# An antibody Fv against an ArsR/SmtB regulator, replacement by replacement

We begin with an antibody Fv sitting across the helices, strands and loops of its target, an ArsR/SmtB family metalloregulatory transcription factor from Actinomycetota.

Here is the starting design: VH: QVQLTESGPGLVAPSQSLSITCTVSGFSLTLYTVHWVRQPPGKGLEWLVVITQFDPTIYNSALKSRLSISKDNSKSQVFLKMNSLQTDDTAMYYCARSWSLSYWGQGTTLTVSS VL: DIELTQSPATLSVTPGDSVSLSCRASQSIDSDLHWYQQKSHESPRLLIKYASQLESGIPSRFSGSGSGTDFTLSINSVETEDFGMYFCQQDYGLELTFGGGTKLEIK

And here is the target: MRVFATASRVRLLFALIDGEHTVDELAAIVAMDPSAVSQQLRILRQLRFVATRRDGRRIHYRLHDHHVSELLAAVRHHHEHAARGWSSQGAAASEAKVK

A model of the two together, with the target as the first chain:
Amino acid sequence: MRVFATASRVRLLFALIDGEHTVDELAAIVAMDPSAVSQQLRILRQLRFVATRRDGRRIHYRLHDHHVSELLAAVRHHHEHAARGWSSQGAAASEAKVK
Amino acid sequence: QVQLTESGPGLVAPSQSLSITCTVSGFSLTLYTVHWVRQPPGKGLEWLVVITQFDPTIYNSALKSRLSISKDNSKSQVFLKMNSLQTDDTAMYYCARSWSLSYWGQGTTLTVSS
Amino acid sequence: DIELTQSPATLSVTPGDSVSLSCRASQSIDSDLHWYQQKSHESPRLLIKYASQLESGIPSRFSGSGSGTDFTLSINSVETEDFGMYFCQQDYGLELTFGGGTKLEIK
């Protein structure tokens, strides 16, 4: 399964570069329904892209480790560089194959 | 090096509008949020607004009707506008990066006076 | 809107003393509480994020604890450069607020 095949999943990962968030916070940041956010985060946790901690009544999400944040920065940089170099055909969805 | 630098008019008359710019370097506005925070002389800090990586904005609800924020990712600039200024809007205005406000500019002073 | 109440308003100490600064939230904010130092004529500096995580480059004499509504910033063996204002700030639910501050001053 390709981690970056879904635009909503990519947006959630990029939102977590800059802070730790609950489902409701991420839903507001990325303009998605909270139940859809929760579903995507479950997938990302299974794939070890995000980690959780329970804190009071809520689950807080963060990127699993700094290697994930470096990967996301590289994906964003490649996407921005490629968009400057050619027409932005399909530029809203960038893809990196993970073995 | 992460840097944020605020620039603005310094002195503005009451009822006019404030426009201030935060110029950033060492990071991309496509990866990090930028916040505006103000501090009246001798007083505490008041958060104003954030613009996210995806352009959604969240405003201090008490000030929402007077504030707008925008950015230009290619120029690494964030723009704050505040309308209907009064003397109690006199403050140091800072921009800061990330939800934990991990990096701050040095601030720019706004004085609202006749 | 989440209010943060800092106490005491002023804390007078001698270098070498250990101190604790309190921040109390009007509702549970989990661990979404950050601590800043601000010296005269300077921008705030992040010390602690998420209640207890020491920011890179901050001396280990600073530590944070708490969750829910009650939070503490501790300074073990205050040094002369530690005098100034200390603010807490919450980011629970994406609308940020600051506490009123505690002034740490030399006795």

Every structure and binding outcome we discuss is predicted by computation, and none is measured. Residues are numbered sequentially along each chain, without an antibody numbering scheme.

The heavy chain gathers around target Asp18 and covers a hydrophobic patch that includes target Phe14, Ala15, Ile29 and Val30. The light chain reaches from target Glu20 and Glu25 over to the strands carrying Asp55, Arg58 and His60. We compare each mutant with the reference, meaning the best design so far, which for now is this starting Fv.

## Heavy-chain T33I

With T33I, the binder is predicted to hold the target far less firmly. Heavy-chain Thr33, in CDR-H1, rests against target Asp18 and hydrogen-bonds to it through both backbone and side chain. Isoleucine has no hydroxyl, which may matter in this setting, but the mutant has no reliable pose in which to check. We keep threonine.

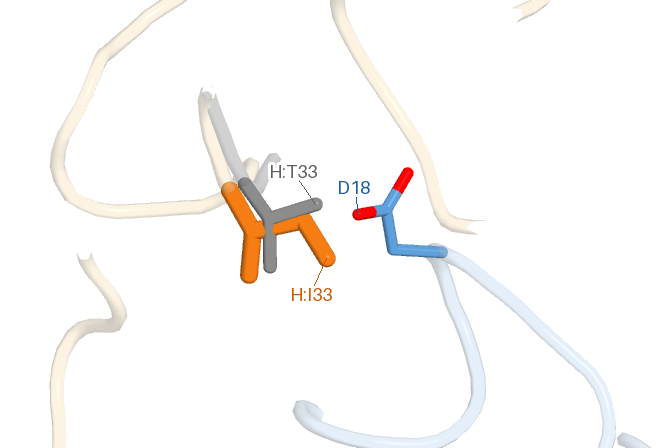
Heavy-chain T33I is overlaid on the reference pose beside target Asp18, with the old side chain gray, the new one orange and the target blue. In every panel, a dashed line is a polar contact in that particular model; some don't hold up in repeat predictions, and the text doesn't count them.

## Heavy-chain F54Y

Given F54Y, the binder is expected to bind much worse. Heavy-chain Phe54, in CDR-H2, nestles among target Arg11, Phe14, Ala15, Ile29 and Val30. Tyrosine adds only a hydroxyl, yet the complex can no longer be modelled with confidence. Perhaps this largely nonpolar site has neither room nor a partner for that group.

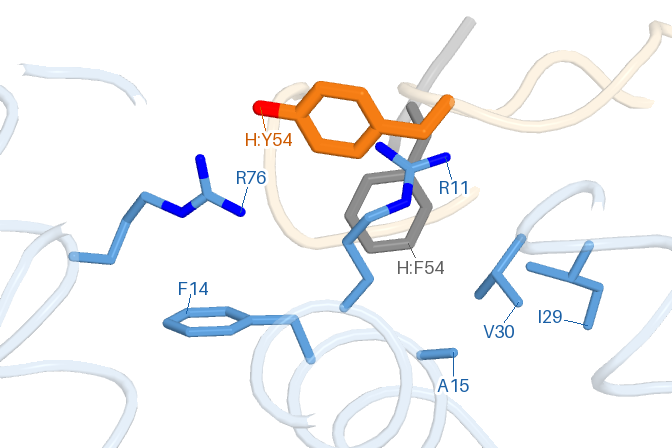
Heavy-chain F54Y is overlaid on the reference pose among target Arg11, Phe14, Ala15, Ile29 and Val30.

## Heavy-chain T52S

If T52S is made, binding is expected to be poorer. Neither threonine nor serine keeps a steady contact with the target from this CDR-H2 position, and heavy-chain Trp99 even gains a hydrogen bond to target His21. The contacts do not explain the cost of losing this methyl group.

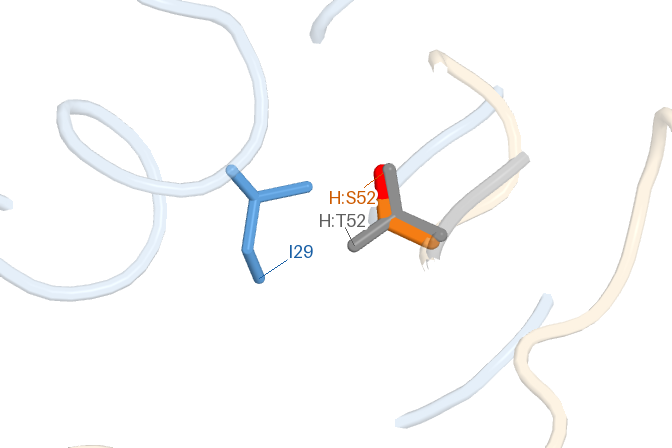
Heavy-chain T52S is shown with target Ile29.

## Heavy-chain Y32K

Placed in the reference, Y32K shifts predicted binding unfavorably. Heavy-chain Tyr32, in CDR-H1, lies against target Ile17 and Asp18. Lysine still touches Asp18 and forms a salt bridge with it, but lets go of Ile17. Pairing the charges apparently does not repay the loss of the ring.

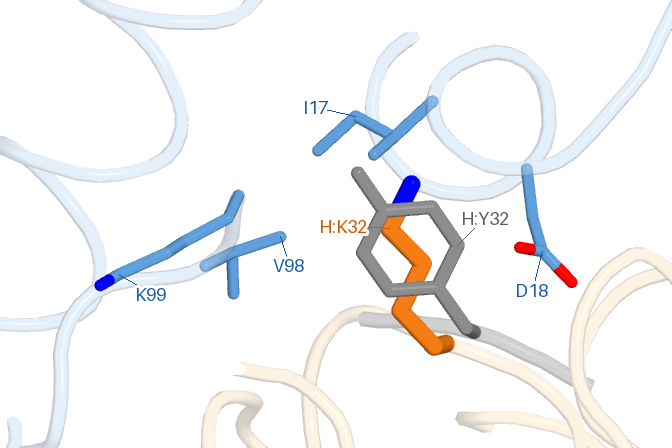
Heavy-chain Y32K is shown with target Ile17 and Asp18.

## Heavy-chain F54Q

When F54Q is introduced, the modelled complex is far weaker. Glutamine puts a flexible, polar amide where the phenyl ring meets the target's hydrophobic patch, and no dependable pose emerges. As with tyrosine, a plausible reading is that the site wants the shape and nonpolar surface of phenylalanine.

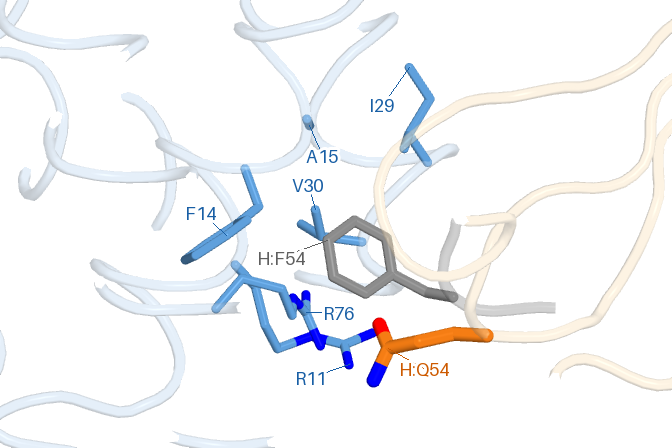
Heavy-chain F54Q is overlaid on the reference pose among target Arg11, Phe14, Ala15, Ile29 and Val30.

## Light-chain D32S

With D32S in place, the binder is predicted to outperform the reference. Light-chain Asp32, in CDR-L1, holds its negative charge near that of target Glu25. Serine is neutral and only grazes target Asp55 and His60, so relief from repulsion is the likely benefit.

The surroundings adjust too. Heavy-chain Thr52 now meets target Ile29, and the backbone of light-chain Tyr92 hydrogen-bonds to target Arg58. Meanwhile, light-chain Tyr50 and Gly93 lose their hydrogen bonds with target Glu20 and Glu25, respectively, and light-chain Leu94 leaves target Ile29. We carry this mutant forward as the reference.

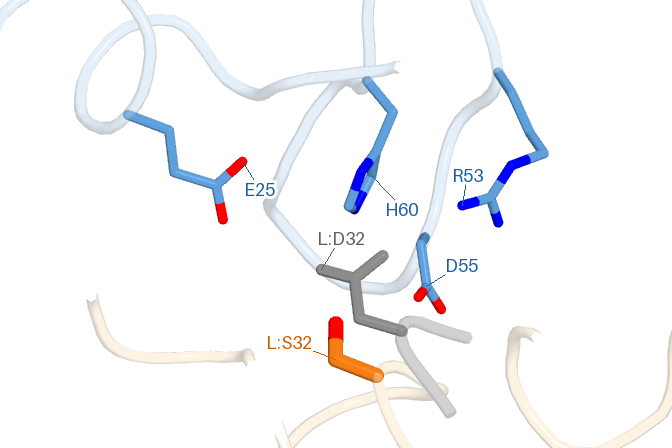
Light-chain D32S is shown with target Glu25, Arg53, Asp55 and His60.

## Heavy-chain S98H

With S98H, the modelled binder holds the target less firmly. Heavy-chain Ser98, in CDR-H3, hydrogen-bonds to the side chain of target Asp18. Histidine presses against that residue and bonds to its backbone instead. Heavy-chain Tyr32 also loses touch with target Ile17, and heavy-chain Pro56 with target Ile29, suggesting that the added bulk unsettles neighboring loops.

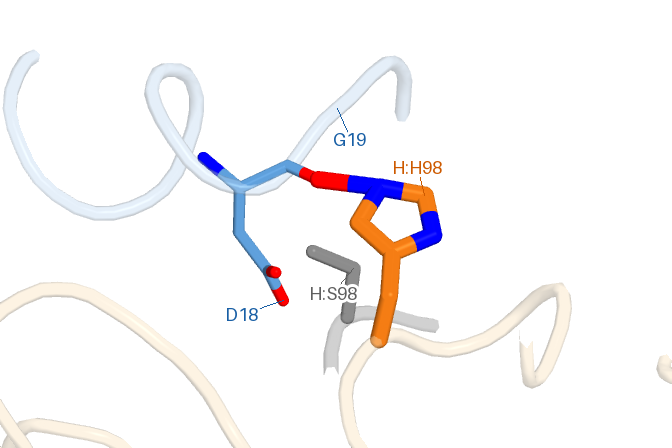
Heavy-chain S98H is shown with target Asp18 and Gly19.

## Light-chain L94D

If the binder is given L94D, it is predicted to bind far worse. Light-chain Leu94, in CDR-L3, leans on target Glu25 and Ala28. With aspartate, the binder's placement becomes uncertain. We can infer a double cost: a nonpolar surface disappears, and a negative charge arrives beside the target's glutamate.

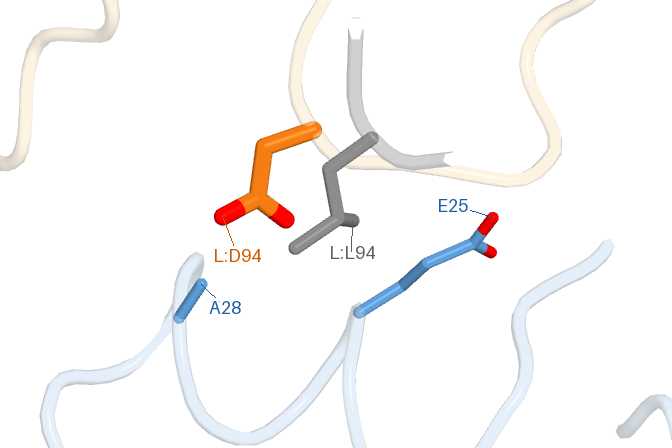
Light-chain L94D is shown with target Glu25 and Ala28.

## Heavy-chain Y32D

If Y32D is made, predicted binding is much poorer. The ring that covers target Ile17 and Asp18 gives way to a short acidic side chain, and we get no trustworthy pose. Aspartate probably sacrifices the packing and repels target Asp18 as well, which would explain why it costs more than lysine does.

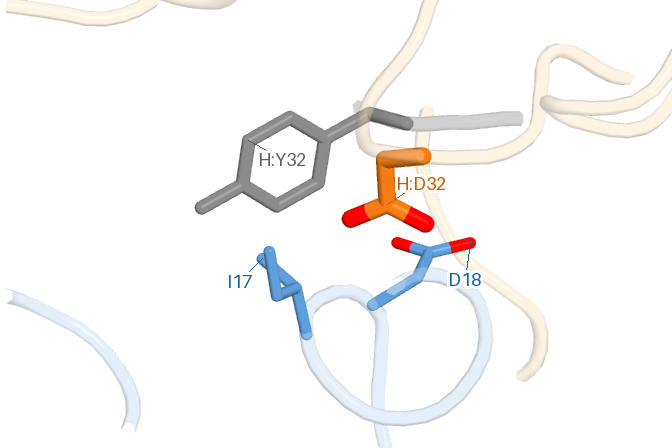
Heavy-chain Y32D is overlaid on the reference pose beside target Ile17 and Asp18.

## Light-chain D30W

Placed in the reference, D30W moves computed binding in an unfavorable direction. Light-chain Asp30, in CDR-L1, touches target Asp55 despite their like charges. Tryptophan removes that repulsion and spreads across target Asp55, Gly56, Arg57 and Arg58. Light-chain Ser32 gains a hydrogen bond to target Arg58, and light-chain Leu94 regains target Ile29, while heavy-chain Thr52 loses it. Notice that broader contact need not mean a better design.

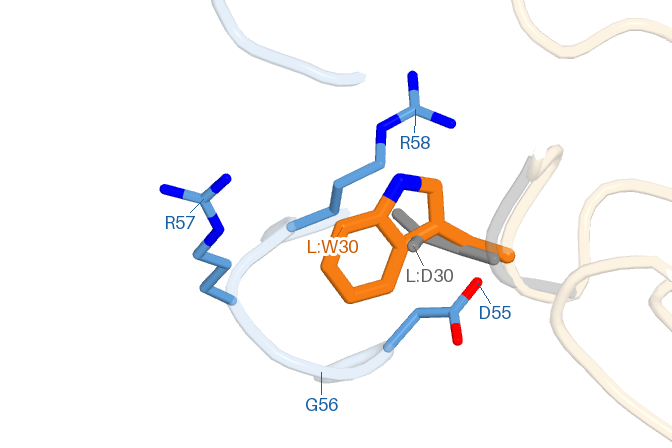
Light-chain D30W is shown with target Asp55, Gly56, Arg57 and Arg58.

## Heavy-chain F54L

When F54L is introduced, the complex is predicted to be much weaker. Leucine reaches only target Arg11, giving up Phe14, Ala15, Ile29 and Val30. Heavy-chain Thr52 also slips off target Ile29. Light-chain Leu94 picks up that residue, and light-chain Tyr50 recovers its bond to the backbone of target Glu20, but these do not compensate. So hydrophobicity alone seems insufficient, and the ring's size and flat shape probably count.

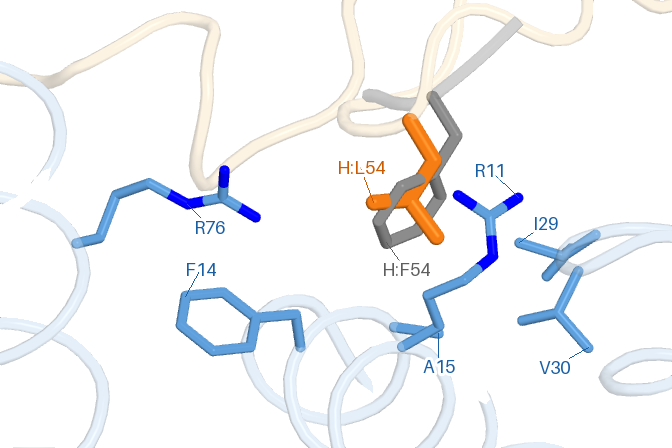
Heavy-chain F54L is shown with target Arg11, Phe14, Ala15, Ile29 and Val30.

## Light-chain D30Y

With D30Y in place, the binder is expected to underperform the reference. Where aspartate touches target Asp55, tyrosine also reaches Gly56 and Arg58, and light-chain Ser32 again hydrogen-bonds to target Arg58. As with tryptophan, the added contacts leave the decline unexplained.

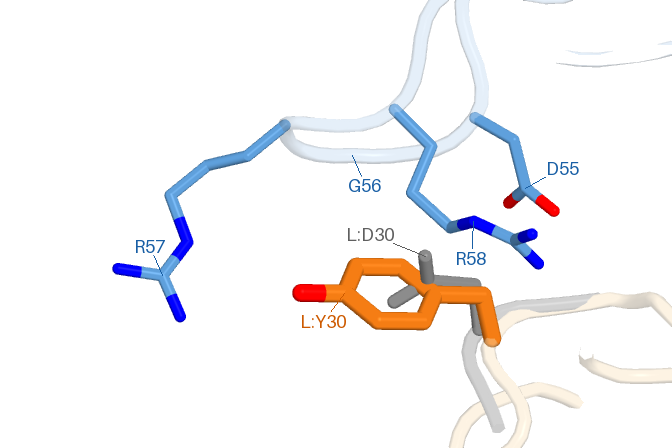
Light-chain D30Y is shown with target Asp55, Gly56, Arg57 and Arg58.

## Heavy-chain Y32F

With Y32F, the binder is predicted to hold the target about as firmly. Phenylalanine lies against target Ile17 and Asp18 just as tyrosine does. Taken with lysine and aspartate, this suggests that the ring does the work and the hydroxyl is dispensable. The reference keeps its tyrosine.

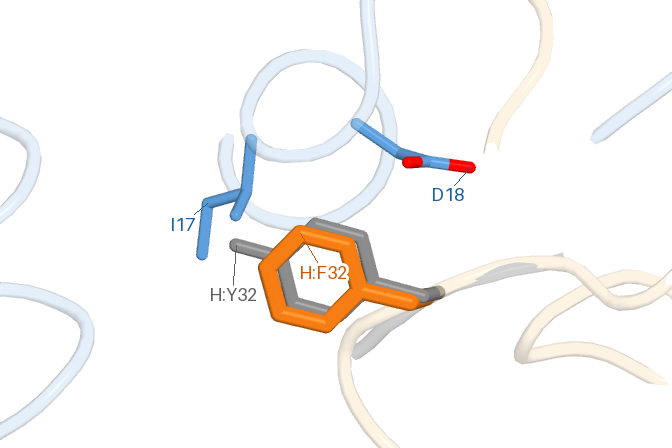
Heavy-chain Y32F is shown with target Ile17 and Asp18.

## Heavy-chain T33I, alongside light-chain D32S

Given T33I now, the binder is predicted to bind better. Isoleucine gives up threonine's side-chain hydrogen bond to target Asp18, but keeps the backbone bond and rests against that residue. In CDR-H3, heavy-chain Trp99 leaves target Ile29, bonds through its backbone to target Asp18, and both touches and hydrogen-bonds to target Glu25.

Remember that this replacement fares very badly in the starting design, and the only sequence difference is light-chain D32S. Perhaps removing the charge near target Glu25 permits an arrangement that isoleucine supports. This mutant becomes the reference.

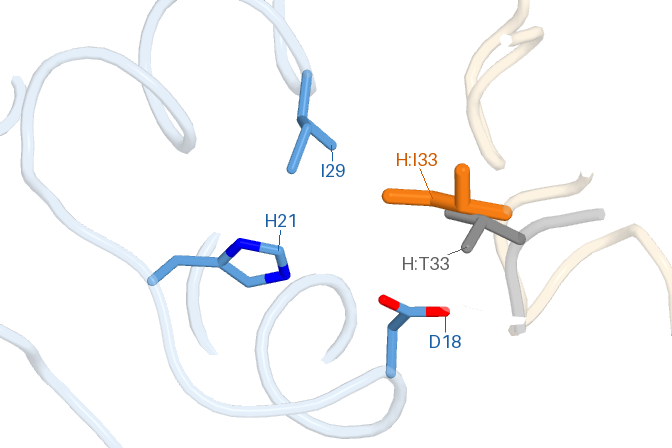
Heavy-chain T33I is shown with target Asp18, His21 and Ile29.

## Light-chain D30Y, alongside heavy-chain T33I

If D30Y is made in this reference, binding is expected to be far poorer. Tyrosine again extends the contact from target Asp55 to Gly56 and Arg58, this time with no new bond from light-chain Ser32. The contacts offer no clear cause for so large a drop, and we keep aspartate.

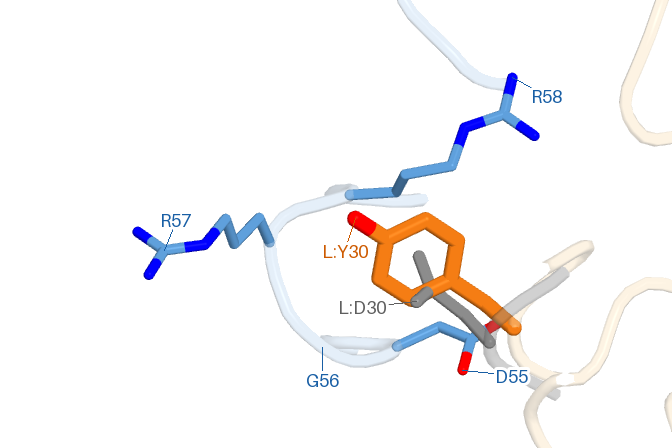
Light-chain D30Y is shown with target Asp55, Gly56, Arg57 and Arg58.

## Heavy-chain P56N

Placed in the reference, P56N shifts predicted binding favorably. Heavy-chain Pro56, in CDR-H2, only brushes target Ala28, Ile29 and Ala31. Asparagine brings a hydrogen-bond donor, which proline lacks, and bonds to the backbone of target Ile29. Heavy-chain Trp99 also regains its contact with that residue. The new bond plausibly helps, as may a less constrained loop, and we carry P56N forward.

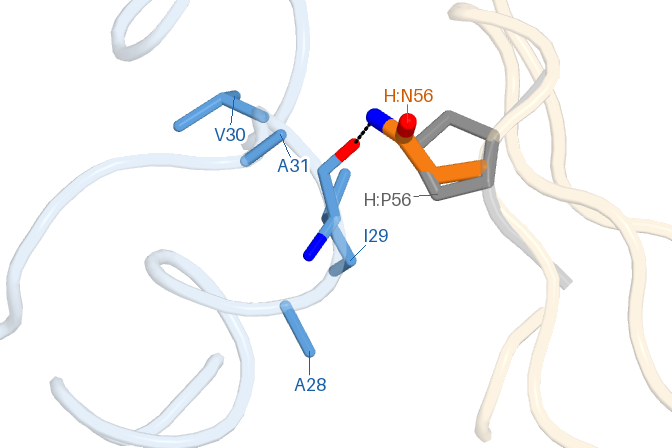
Heavy-chain P56N is shown with target Ala28, Ile29, Val30 and Ala31.

## Heavy-chain I33T

When I33T is introduced, restoring threonine, the computed complex is weaker. In the reference, heavy-chain Ile33 lies against target Asp18 and Ile29. Threonine trades the backbone bond to Asp18 for a side-chain one and no longer reaches Ile29. Heavy-chain Ser28 also loses its hydrogen bond to target Arg76, heavy-chain Gln53 its bond to the backbone of target Ala15, and heavy-chain Leu31 its contact with target Ile17. In this setting isoleucine appears to help seat the surrounding loops, and it stays.

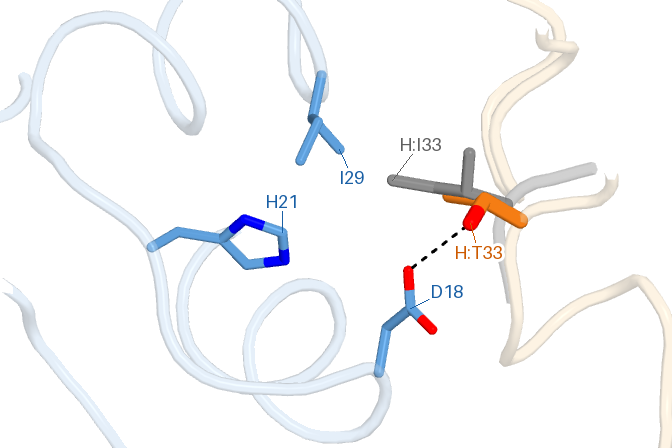
Heavy-chain I33T is shown with target Asp18, His21 and Ile29.

## Heavy-chain T33I/P56N with light-chain D32S

The best design overall combines heavy-chain T33I/P56N with light-chain D32S. It is predicted to bind far better than the starting Fv, and its interface is modelled with confidence.

Here is its sequence: VH: QVQLTESGPGLVAPSQSLSITCTVSGFSLTLYIVHWVRQPPGKGLEWLVVITQFDNTIYNSALKSRLSISKDNSKSQVFLKMNSLQTDDTAMYYCARSWSLSYWGQGTTLTVSS VL: DIELTQSPATLSVTPGDSVSLSCRASQSIDSSLHWYQQKSHESPRLLIKYASQLESGIPSRFSGSGSGTDFTLSINSVETEDFGMYFCQQDYGLELTFGGGTKLEIK

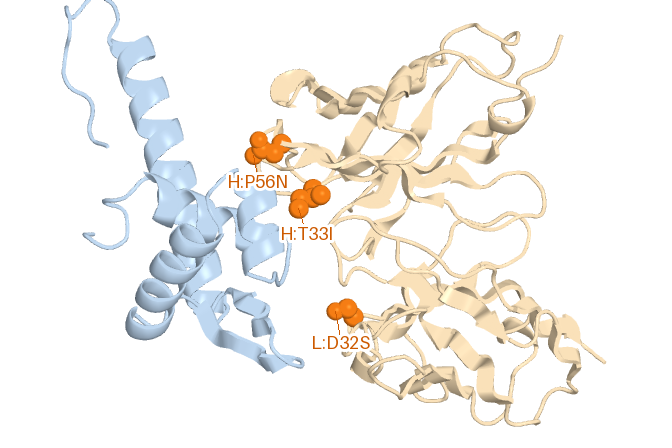
The whole final complex shows the target in pale blue and the binder in pale orange, with side chains that differ from the start as orange spheres.

So what does this target want? The predictions favor phenylalanine at heavy-chain 54, on the patch around target Ala15, Ile29 and Val30, and an aromatic ring at heavy-chain 32, over target Ile17 and Asp18. They favor a small hydrogen-bonding serine at heavy-chain 98 for target Asp18, and heavy-chain Thr52 and Asn56 for the backbone of target Ile29. Isoleucine is preferred at heavy-chain 33, but only in the designs carrying light-chain Ser32. Heavy-chain Trp99 spans target Asp18, His21, Glu25 and Ile29, though no mutant tests it.

Near target Glu25, the predictions favor uncharged side chains, with serine at light-chain 32 and leucine at light-chain 94. They argue against aspartate at those positions or at heavy-chain 32, and against even close substitutes for heavy-chain Phe54. They also disfavor large aromatics at light-chain 30, where aspartate does better despite facing a like charge on the target.